Engineer: I have a nanobody against the C-terminal domain of an ABC transporter Uup protein from unclassified Flavobacteriales. How does it sit?

Target sequence: MVLFIIHYQKEFKKIQHLEKENSKVKSDVKKLSFNEKYEFDNIEKELVDLENEKKKLEENLQKANVAINEIVQITKRLANVVEIIDNKELRWLELSEKQ

Starting nanobody: QVQLQESGGGLVQAGGSLRLSCAASGSVSSKDQKGWYRQAPGKEREFVATITENRIGFYADSVKGRFTISRDNAKNTVYLQMNSLKPEDTAVYYCAVIKEDPWNSYNATAYWGQGTQVTVSS

The two are predicted to dock like this:
């Protein structure tokens, strides 16, 4: 799943949330627990860090004369990072729907 | 122990498309890393794209959004779909299979094809 799709979904959910708040001024009940809000904020920070690591790994993969063993290690970590990002983006979406 | 044959290269106008194929035979596994590299005249061979066993692709910045790597494990074939081609994409394109030693991933061996010429005219 590409990141721009997740960003689009995030913006769409934000717009829907703002529209609901305008129509429900008298009902303002938080749906996320304190622990869930803390988790939600941490996921966003973790995703930024993971995206930065992914970018650095992709840059290293593109360097001239990369040794074969380095290519193997970089691509293994890249695959793992992508999986972690995907899982955290799904968890982020789940929590964002409780906002 | 791995034999690679690239095909699909040729001459194309800027903005055009080509699809490269790489048929692999011999000791090839779905767990082997597979990818594409290219070398333009007077330049070093550079990374283009690689694909994991889970079919996740990684790309050089210069080709992101224009090139797509895919694999068919049943046919031991790797593909590179190249769209919106530019004159700077002109190069010999090489298929690569990288096998790691099951005992030590630092002992990896790369196998290369003969290359296929891609020429993009303006």
């Amino acid at each position: 799943m590409v990141l721009f799709i997740i960003h689009y979904q995030k913006e769409f959910k934000k717009i829907q949330h703002l529209e609901k708040e305008n129509s429900k001024v008298k009902s303002d009940v938080k749906k996320l627990s304190f622990n869930e809000k803390y988790e939600f904020d941490n996921i966003e920070k973790e995703l930024v860090d993971l995206e930065n690591e992914k970018k650095k790994l992709e840059e290293n993969l593109q360097k001239a004369n990369v040794a074969i063993n380095e290519i193997v290690q970089i691509t293994k970590r890249l695959a793992n990072v992508v999986e972690i990002i995907d899982n955290k983006e799904l968890r982020w979406l789940e929590l964002s729907e409780k906002q | 122990q791995v034999q690679l044959q690239e095909s699909g290269g040729g001459l194309v106008q800027a903005g055009g498309s080509l699809r490269l194929s790489c048929a692999a035979s011999g000791s090839v596994s779905s767990k082997d890393q597979k990818g594409w590299y290219r070398q333009a005249p007077g330049k070093e061979r550079e990374f283009v794209a690689t694909i994991t066993e889970n079919r996740i692709g990684f790309y050089a910045d210069s080709v992101k959004g224009r090139f797509t790597i895919s694999r068919d494990n049943a046919k031991n074939t790797v593909y590179l779909q190249m769209n919106s081609l530019k004159p700077e994409d002109t190069a010999v394109y090489y298929c690569a299979v990288i096998k790691e030693d099951p005992w030590n991933s630092y002992n990896a061996t790369a196998y290369w094809g003969q290359g296929t010429q891609v020429t993009v005219s303006s």

Analyst: Every structure and outcome here is a computed prediction, with no laboratory measurement behind it. Numbering runs sequentially along each chain, without an antibody scheme.

The nanobody covers a mostly helical surface. Its framework Phe47 lies against target Leu61 and Gln62, and its Lys64 forms a salt bridge with target Glu58. CDR1 meets target Thr75, CDR2 reaches Leu78 and Val82, and CDR3 spans Ile68 to Lys76. This is the first template, the best design so far, against which a mutant is compared.

Engineer: Take binder Asn54 to Ser, in CDR2. The asparagine has no lasting contact with the target.

Analyst: This mutant is predicted to bind more tightly and becomes the template. Serine makes no lasting contact either, so any benefit is probably indirect, perhaps through loop shape.

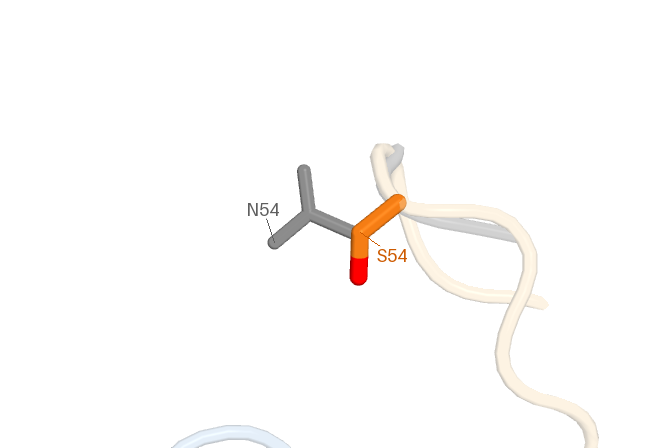
Asn54 to Ser, with the old binder overlaid on the new pose and no target residue near enough to draw; close-ups show old side chains gray, new ones orange and target residues blue. Throughout, dashed lines are the polar contacts of just the one model drawn; the description keeps to bonds found in a majority of the models.

Engineer: What about Tyr59 to Asn in CDR2 with Tyr106 to Asp in CDR3? The tyrosines graze target Gln62 and Asn69, respectively.

Analyst: Predicted binding is about the same, so the template stays. Asn59 loses its contact, Asp106 still brushes target Asn69, and binder Thr52 settles against target Ala79. Neither ring seems essential.

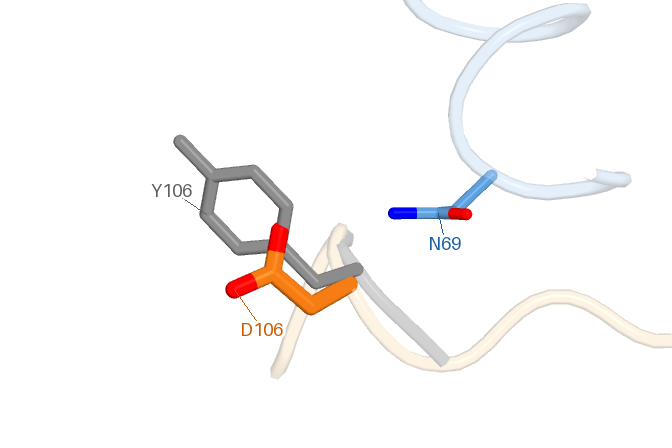
Tyr106 to Asp beside target Asn69.

Engineer: And Tyr106 to Trp alone, from that same light contact with target Asn69?

Analyst: It is predicted to bind much more weakly. Trp106 rests on target Gln73 and makes a backbone hydrogen bond to Asn69, but contacts shift elsewhere: binder Gln33, Phe47 and Ile56 lose their packing against target Thr75, Gln62 and Val82. In this setting, the larger ring may unsettle the whole fit.

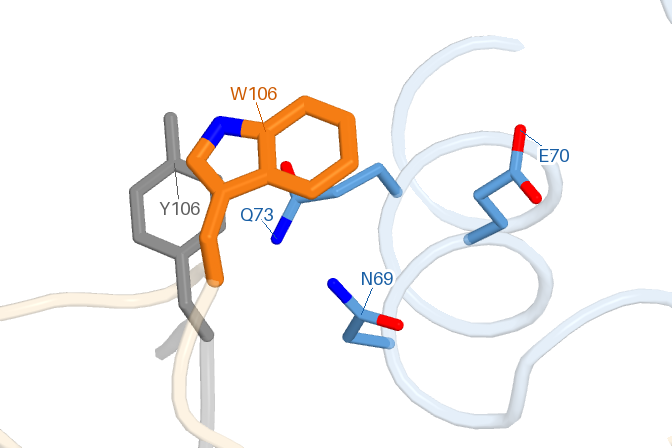
Tyr106 to Trp with target Asn69, Glu70 and Gln73.

Engineer: Next is Thr52 to Gln with Ser105 to Asp. Thr52 in CDR2 skims target Ala79, and Ser105 in CDR3 has a backbone hydrogen bond to target Gln73.

Analyst: Much weaker binding is predicted. Asp105 keeps that bond and adds a salt bridge to target Lys76, while Gln52 only brushes target Thr75 and Ala79. The same three packing contacts disappear as in the previous mutant, which may outweigh the new charge pair. Either mutation could be responsible.

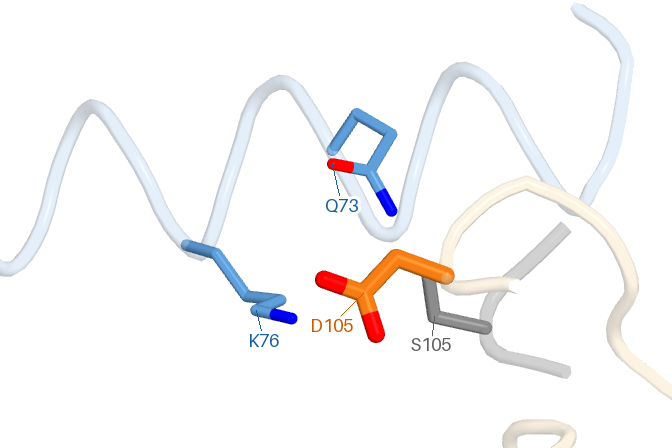
Ser105 to Asp with target Gln73 and Lys76.

Engineer: How about Ile56 to Leu? This CDR2 isoleucine lies against target Val82.

Analyst: The mutant is predicted to bind more weakly. Leucine reaches both target Ala79 and Val82, but binder Gln33, Phe47 and Ile98 lose packing against target Thr75, Gln62 and Ile71. With these neighbours, the local gain seems to come at a cost elsewhere.

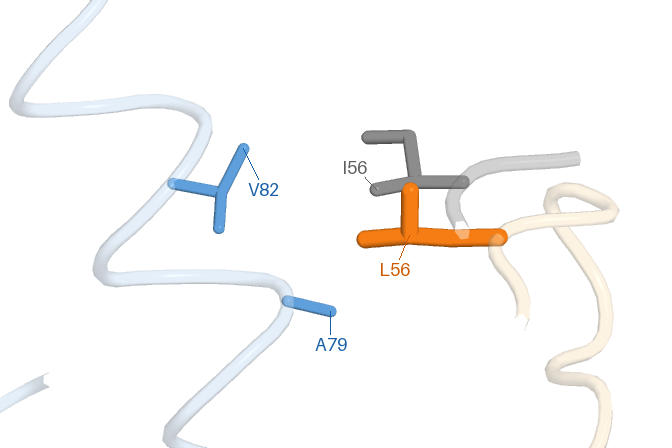
Ile56 to Leu with target Ala79 and Val82.

Engineer: Then Phe58 to Met, also in CDR2, where the ring covers target Leu78 and Val82?

Analyst: Predicted binding hardly changes, and the template stands. Methionine lies against target Thr75, Leu78 and Ala79, so a flexible hydrophobic chain can apparently replace the ring. Binder Asp61 also comes near the like charge of target Glu58.

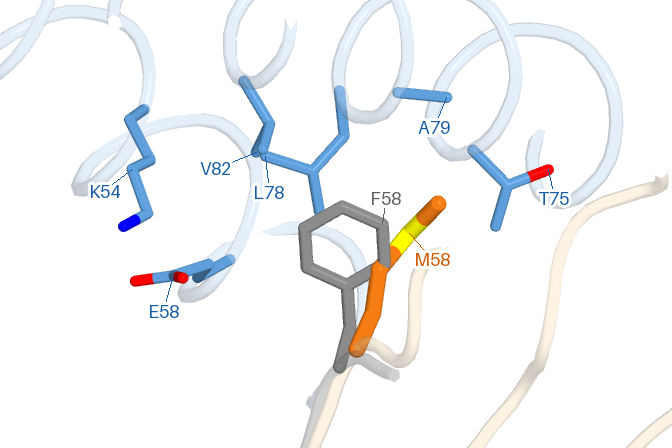
Phe58 to Met among target residues including Thr75, Leu78, Ala79 and Val82.

Engineer: Consider Thr52 to Ile with Trp103 to Arg. The threonine just reaches target Ala79, while the CDR3 tryptophan has no stable contact.

Analyst: Together they are predicted to bind more tightly, and both enter the template. Ile52 sits against target Ala79, Arg103 stays out of contact, and binder Phe58 lets go of target Val82. A nonpolar side chain plausibly suits alanine's methyl group, though the two mutations' contributions cannot be separated.

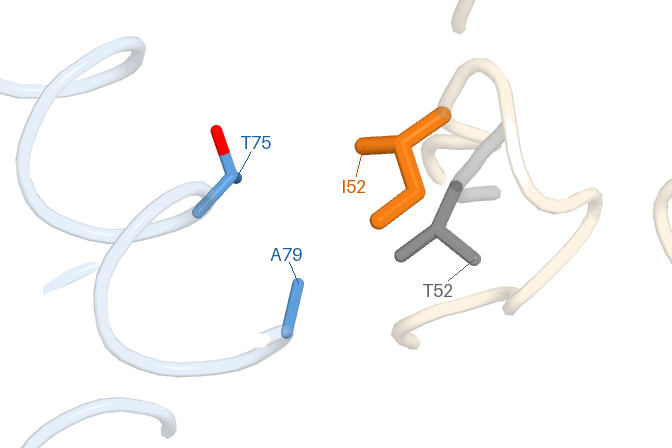
Thr52 to Ile with target Thr75 and Ala79.

Engineer: What of Gly57 to His with Phe58 to Gln? The CDR2 glycine is clear of the target, and the ring now rests on target Thr75 and Leu78.

Analyst: This pair is predicted to bind far more weakly. His57 finds no partner, and Gln58 retains only target Leu78. Since methionine is tolerated, a polar amide may be a poor cover for this hydrophobic patch, although histidine could contribute too.

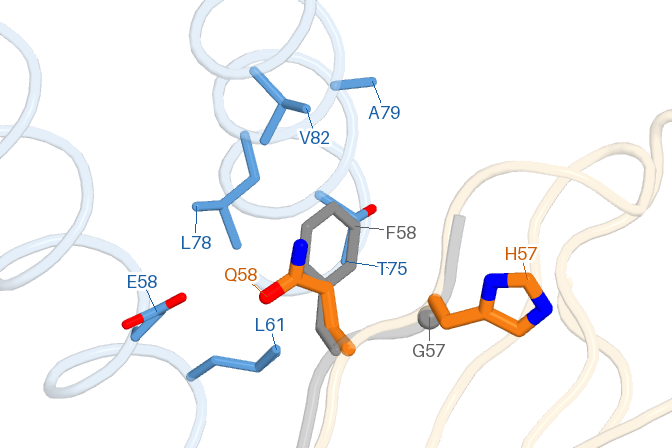
Phe58 to Gln and Gly57 to His near target residues including Thr75, Leu78 and Val82.

Engineer: Now Thr50 to Ala with Gly57 to Val. Thr50 in CDR2 lightly meets target Leu61 and Thr75, while Gly57 has no partner.

Analyst: The prediction is weaker binding. Neither new residue holds a contact. Despite added packing from CDR2, binder Asp61 loses its hydrogen bond to target Gln62, and binder Ile98 leaves target Ile68. Trimming the threonine or crowding the loop with valine might each shift the fit.

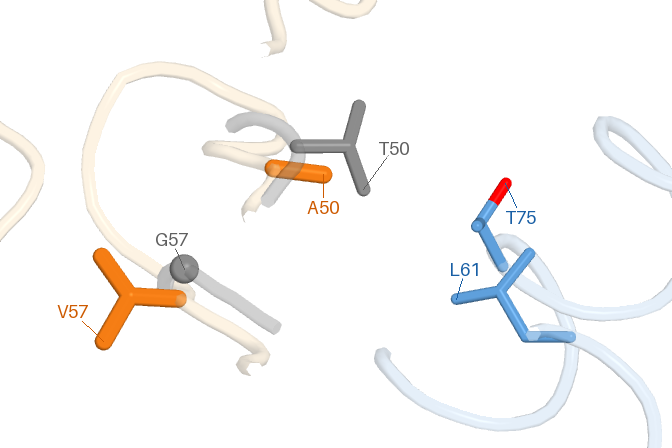
Thr50 to Ala and Gly57 to Val, with target Leu61 and Thr75.

Engineer: Suppose Tyr106 to Trp comes with Ala108 to Gly. The tyrosine now leans on target Gln73, and the CDR3 alanine grazes target Ile68, Asn69 and Val72.

Analyst: It is predicted to bind about as well as the template, which stays. Trp106 touches target Gln73 and Lys76, with a backbone hydrogen bond to Gln73. Binder Gly108 and Asn107 both hydrogen-bond to target Asn69. Glycine may help the loop accommodate tryptophan, but the template has also changed since the earlier tryptophan mutant.

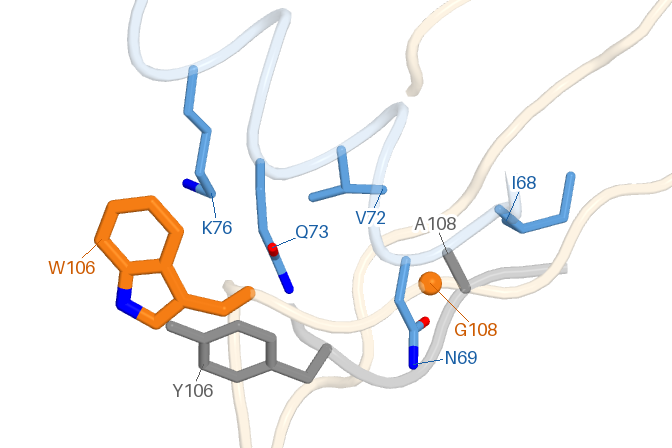
Tyr106 to Trp and Ala108 to Gly with target Ile68, Asn69, Val72, Gln73 and Lys76.

Engineer: And Ile56 to Thr with Tyr106 to Ser? Ile56 now only skims target Val82, while Tyr106 lies on target Gln73.

Analyst: Again the predicted binding is essentially unchanged, so neither is kept. Thr56 loses contact and Ser106 just brushes target Asn69. Binder Phe58 regains target Val82, which may compensate.

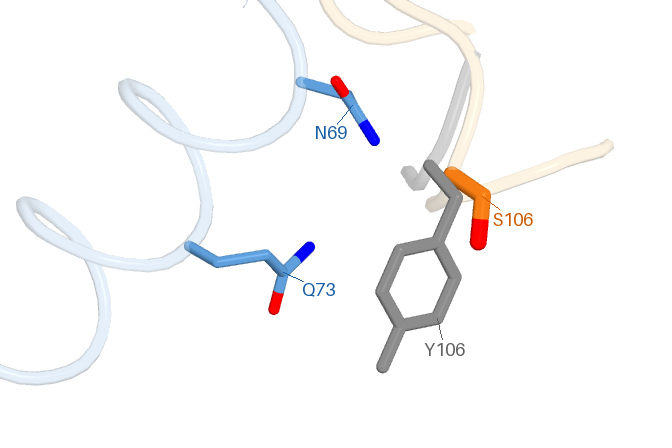
Tyr106 to Ser with target Asn69 and Gln73.

Engineer: In CDR1, what does Gln33 to Ile do? The glutamine sits against target Thr75 and hydrogen-bonds to it.

Analyst: It leaves predicted binding about level, and the template stays. Isoleucine gives up the hydrogen bond but touches both target Val72 and Thr75. Nonpolar contact appears to be a fair exchange here.

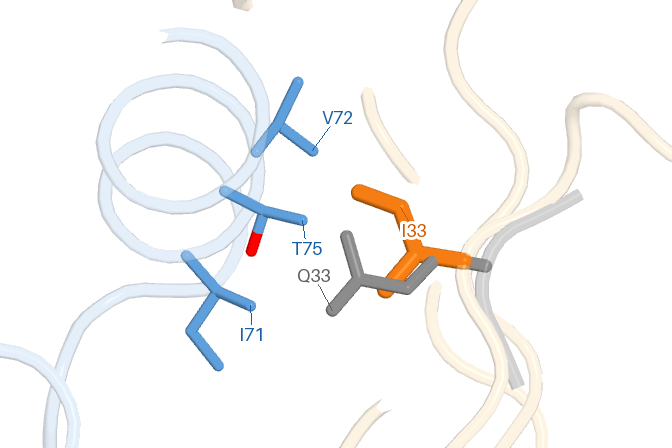
Gln33 to Ile with target Ile71, Val72 and Thr75.

Engineer: Take Gly57 to Ala with Tyr106 to Phe. The glycine is off the interface, and the tyrosine contacts target Gln73.

Analyst: No real difference in binding is predicted, so neither carries forward. Ala57 has no partner, Phe106 grazes target Asn69, and binder Asp61 loses its hold on target Gln62. The tyrosine hydroxyl looks dispensable, and position 57 apparently has room for a methyl group.

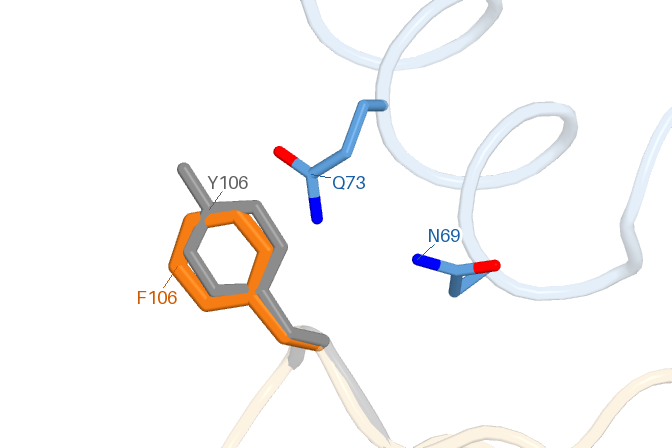
Tyr106 to Phe with target Asn69 and Gln73.

Engineer: How about Gly57 to Tyr with Glu100 to Trp? Gly57 has no contact, whereas Glu100 in CDR3 lies against target Val72 and forms a salt bridge with target Lys76.

Analyst: That mutant is predicted to bind more weakly. Tyr57 stays off the target. Trp100 touches both of the glutamate's partners but cannot supply its charge, and the salt bridge from binder Lys64 to target Glu58 also goes. Losing both charge pairs is a plausible cause, though bulk at 57 may matter too.

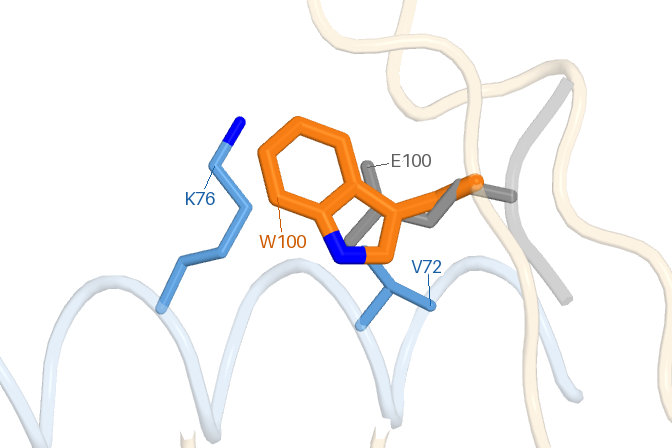
Glu100 to Trp with target Val72 and Lys76.

Engineer: Next, Arg55 to Gly with Ile56 to Leu, in CDR2. The arginine has no persistent contact, and the isoleucine brushes target Val82.

Analyst: Tighter binding is predicted, and this becomes the template. Gly55 makes no contact, while Leu56 covers target Ala79 and Val82, this time without losses elsewhere. The neighbouring glycine may let leucine settle without disturbing the interface. However, Ile52 and Arg103 are also new since leucine appeared alone, so glycine cannot take sole credit.

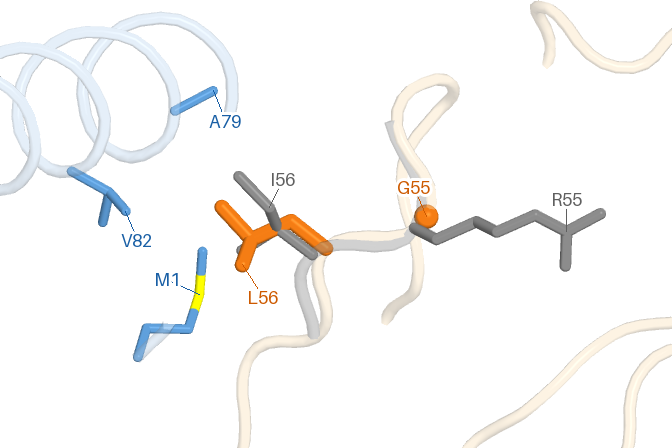
Ile56 to Leu and Arg55 to Gly with target Met1, Ala79 and Val82.

Engineer: Then Leu56 to Trp with Tyr59 to Ala? The leucine lies on target Ala79 and Val82, and the tyrosine skims target Gln62.

Analyst: These are predicted to bind more weakly. Trp56 adds target Leu78 to its contacts, and Ala59 touches nothing steadily. Binder Phe58 picks up target Glu58, Leu61 and Gln62, while binder Lys64 loses its salt bridge. The bulky indole may displace its neighbours, although removing the tyrosine could also contribute.

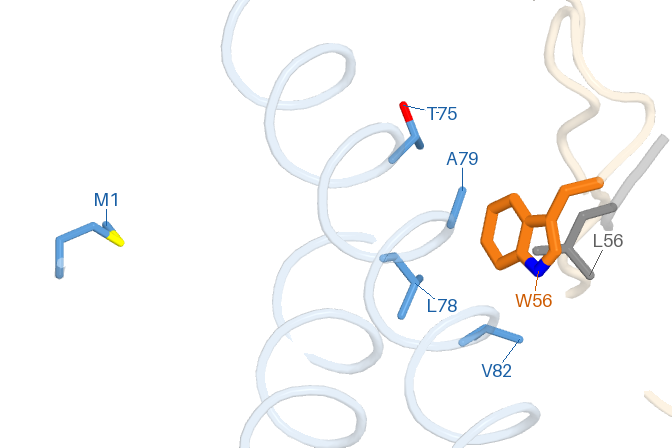
Leu56 to Trp with target Met1, Thr75, Leu78, Ala79 and Val82.

Engineer: What about Ile52 to Tyr with Glu100 to Tyr? Ile52 now lightly touches target Thr75 and Ala79, and Glu100 still meets target Val72 and pairs with Lys76.

Analyst: The mutant is predicted to bind far more weakly. Tyr52 presses against target Thr75, Lys76 and Ala79. Tyr100 keeps both neighbours but no salt bridge, and binder Phe47 and Ile98 lose target Gln62 and Ile71. Both aromatic replacements at 100 accompany weaker predictions, suggesting the charge matters, though neither comes alone.

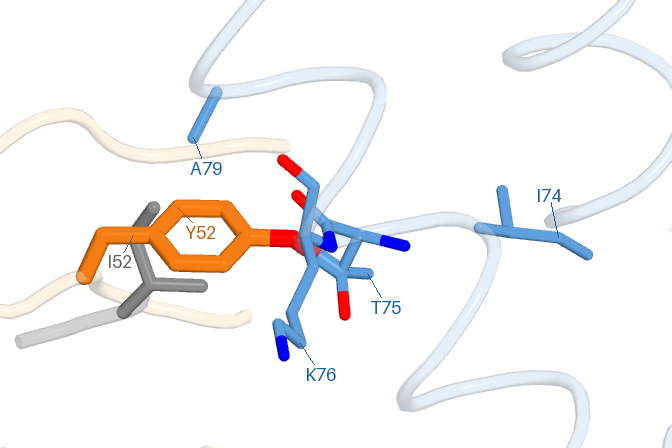
Ile52 to Tyr with target Ile74, Thr75, Lys76 and Ala79.

Engineer: And Ile52 to Thr with Leu56 to Phe? Ile52 grazes target Thr75 and Ala79, while Leu56 rests on target Ala79 and Val82.

Analyst: Here the prediction is much weaker binding. Thr52 only brushes target Thr75, Phe56 keeps only target Val82, and binder Glu100 slips off target Val72. Neither new residue covers target Ala79, which may explain part of the drop.

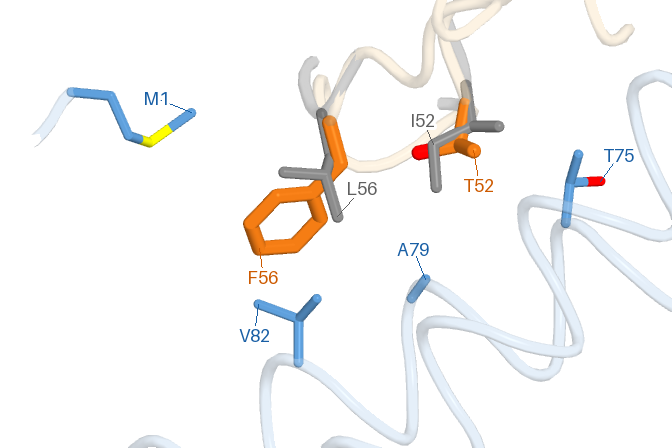
Leu56 to Phe and Ile52 to Thr with target Met1, Thr75, Ala79 and Val82.

Engineer: Which design comes out best overall?

Analyst: The one carrying Thr52 to Ile, Asn54 to Ser, Arg55 to Gly, Ile56 to Leu and Trp103 to Arg. It is predicted to bind far more tightly than the starting nanobody, with a confidently modelled interface.

Final nanobody: QVQLQESGGGLVQAGGSLRLSCAASGSVSSKDQKGWYRQAPGKEREFVATIIESGLGFYADSVKGRFTISRDNAKNTVYLQMNSLKPEDTAVYYCAVIKEDPRNSYNATAYWGQGTQVTVSS

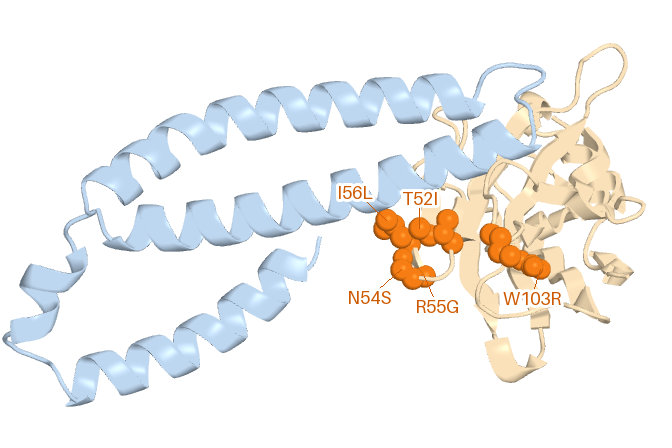
The whole final complex, with the target pale blue, the binder pale orange and side chains that differ from the start as orange spheres.

Engineer: So what does this target want from a binder?

Analyst: The predictions favor moderately sized hydrophobic side chains over target Thr75, Leu78, Ala79 and Val82. That means Ile at binder position 52, Phe or Met at 58, and Leu at 56 in a loop that also has Ile52 and Gly55.

They also favor keeping the surrounding contacts: binder Phe47 against target Leu61 and Gln62, binder Ile98 against target Ile68 and Ile71, and the salt bridges from binder Glu100 to target Lys76 and binder Lys64 to target Glu58. Binder position 33 accepts Gln or Ile, and 106 tolerates several side chains, though Trp depends on context.

The patterns to avoid, mostly inferred from paired mutations, are aromatics at binder 52, 56 or 100, glutamine at 52 or 58, and anything larger than alanine at 57. Above all, the predictions favor preserving the whole fit, since a new local contact often comes with losses elsewhere.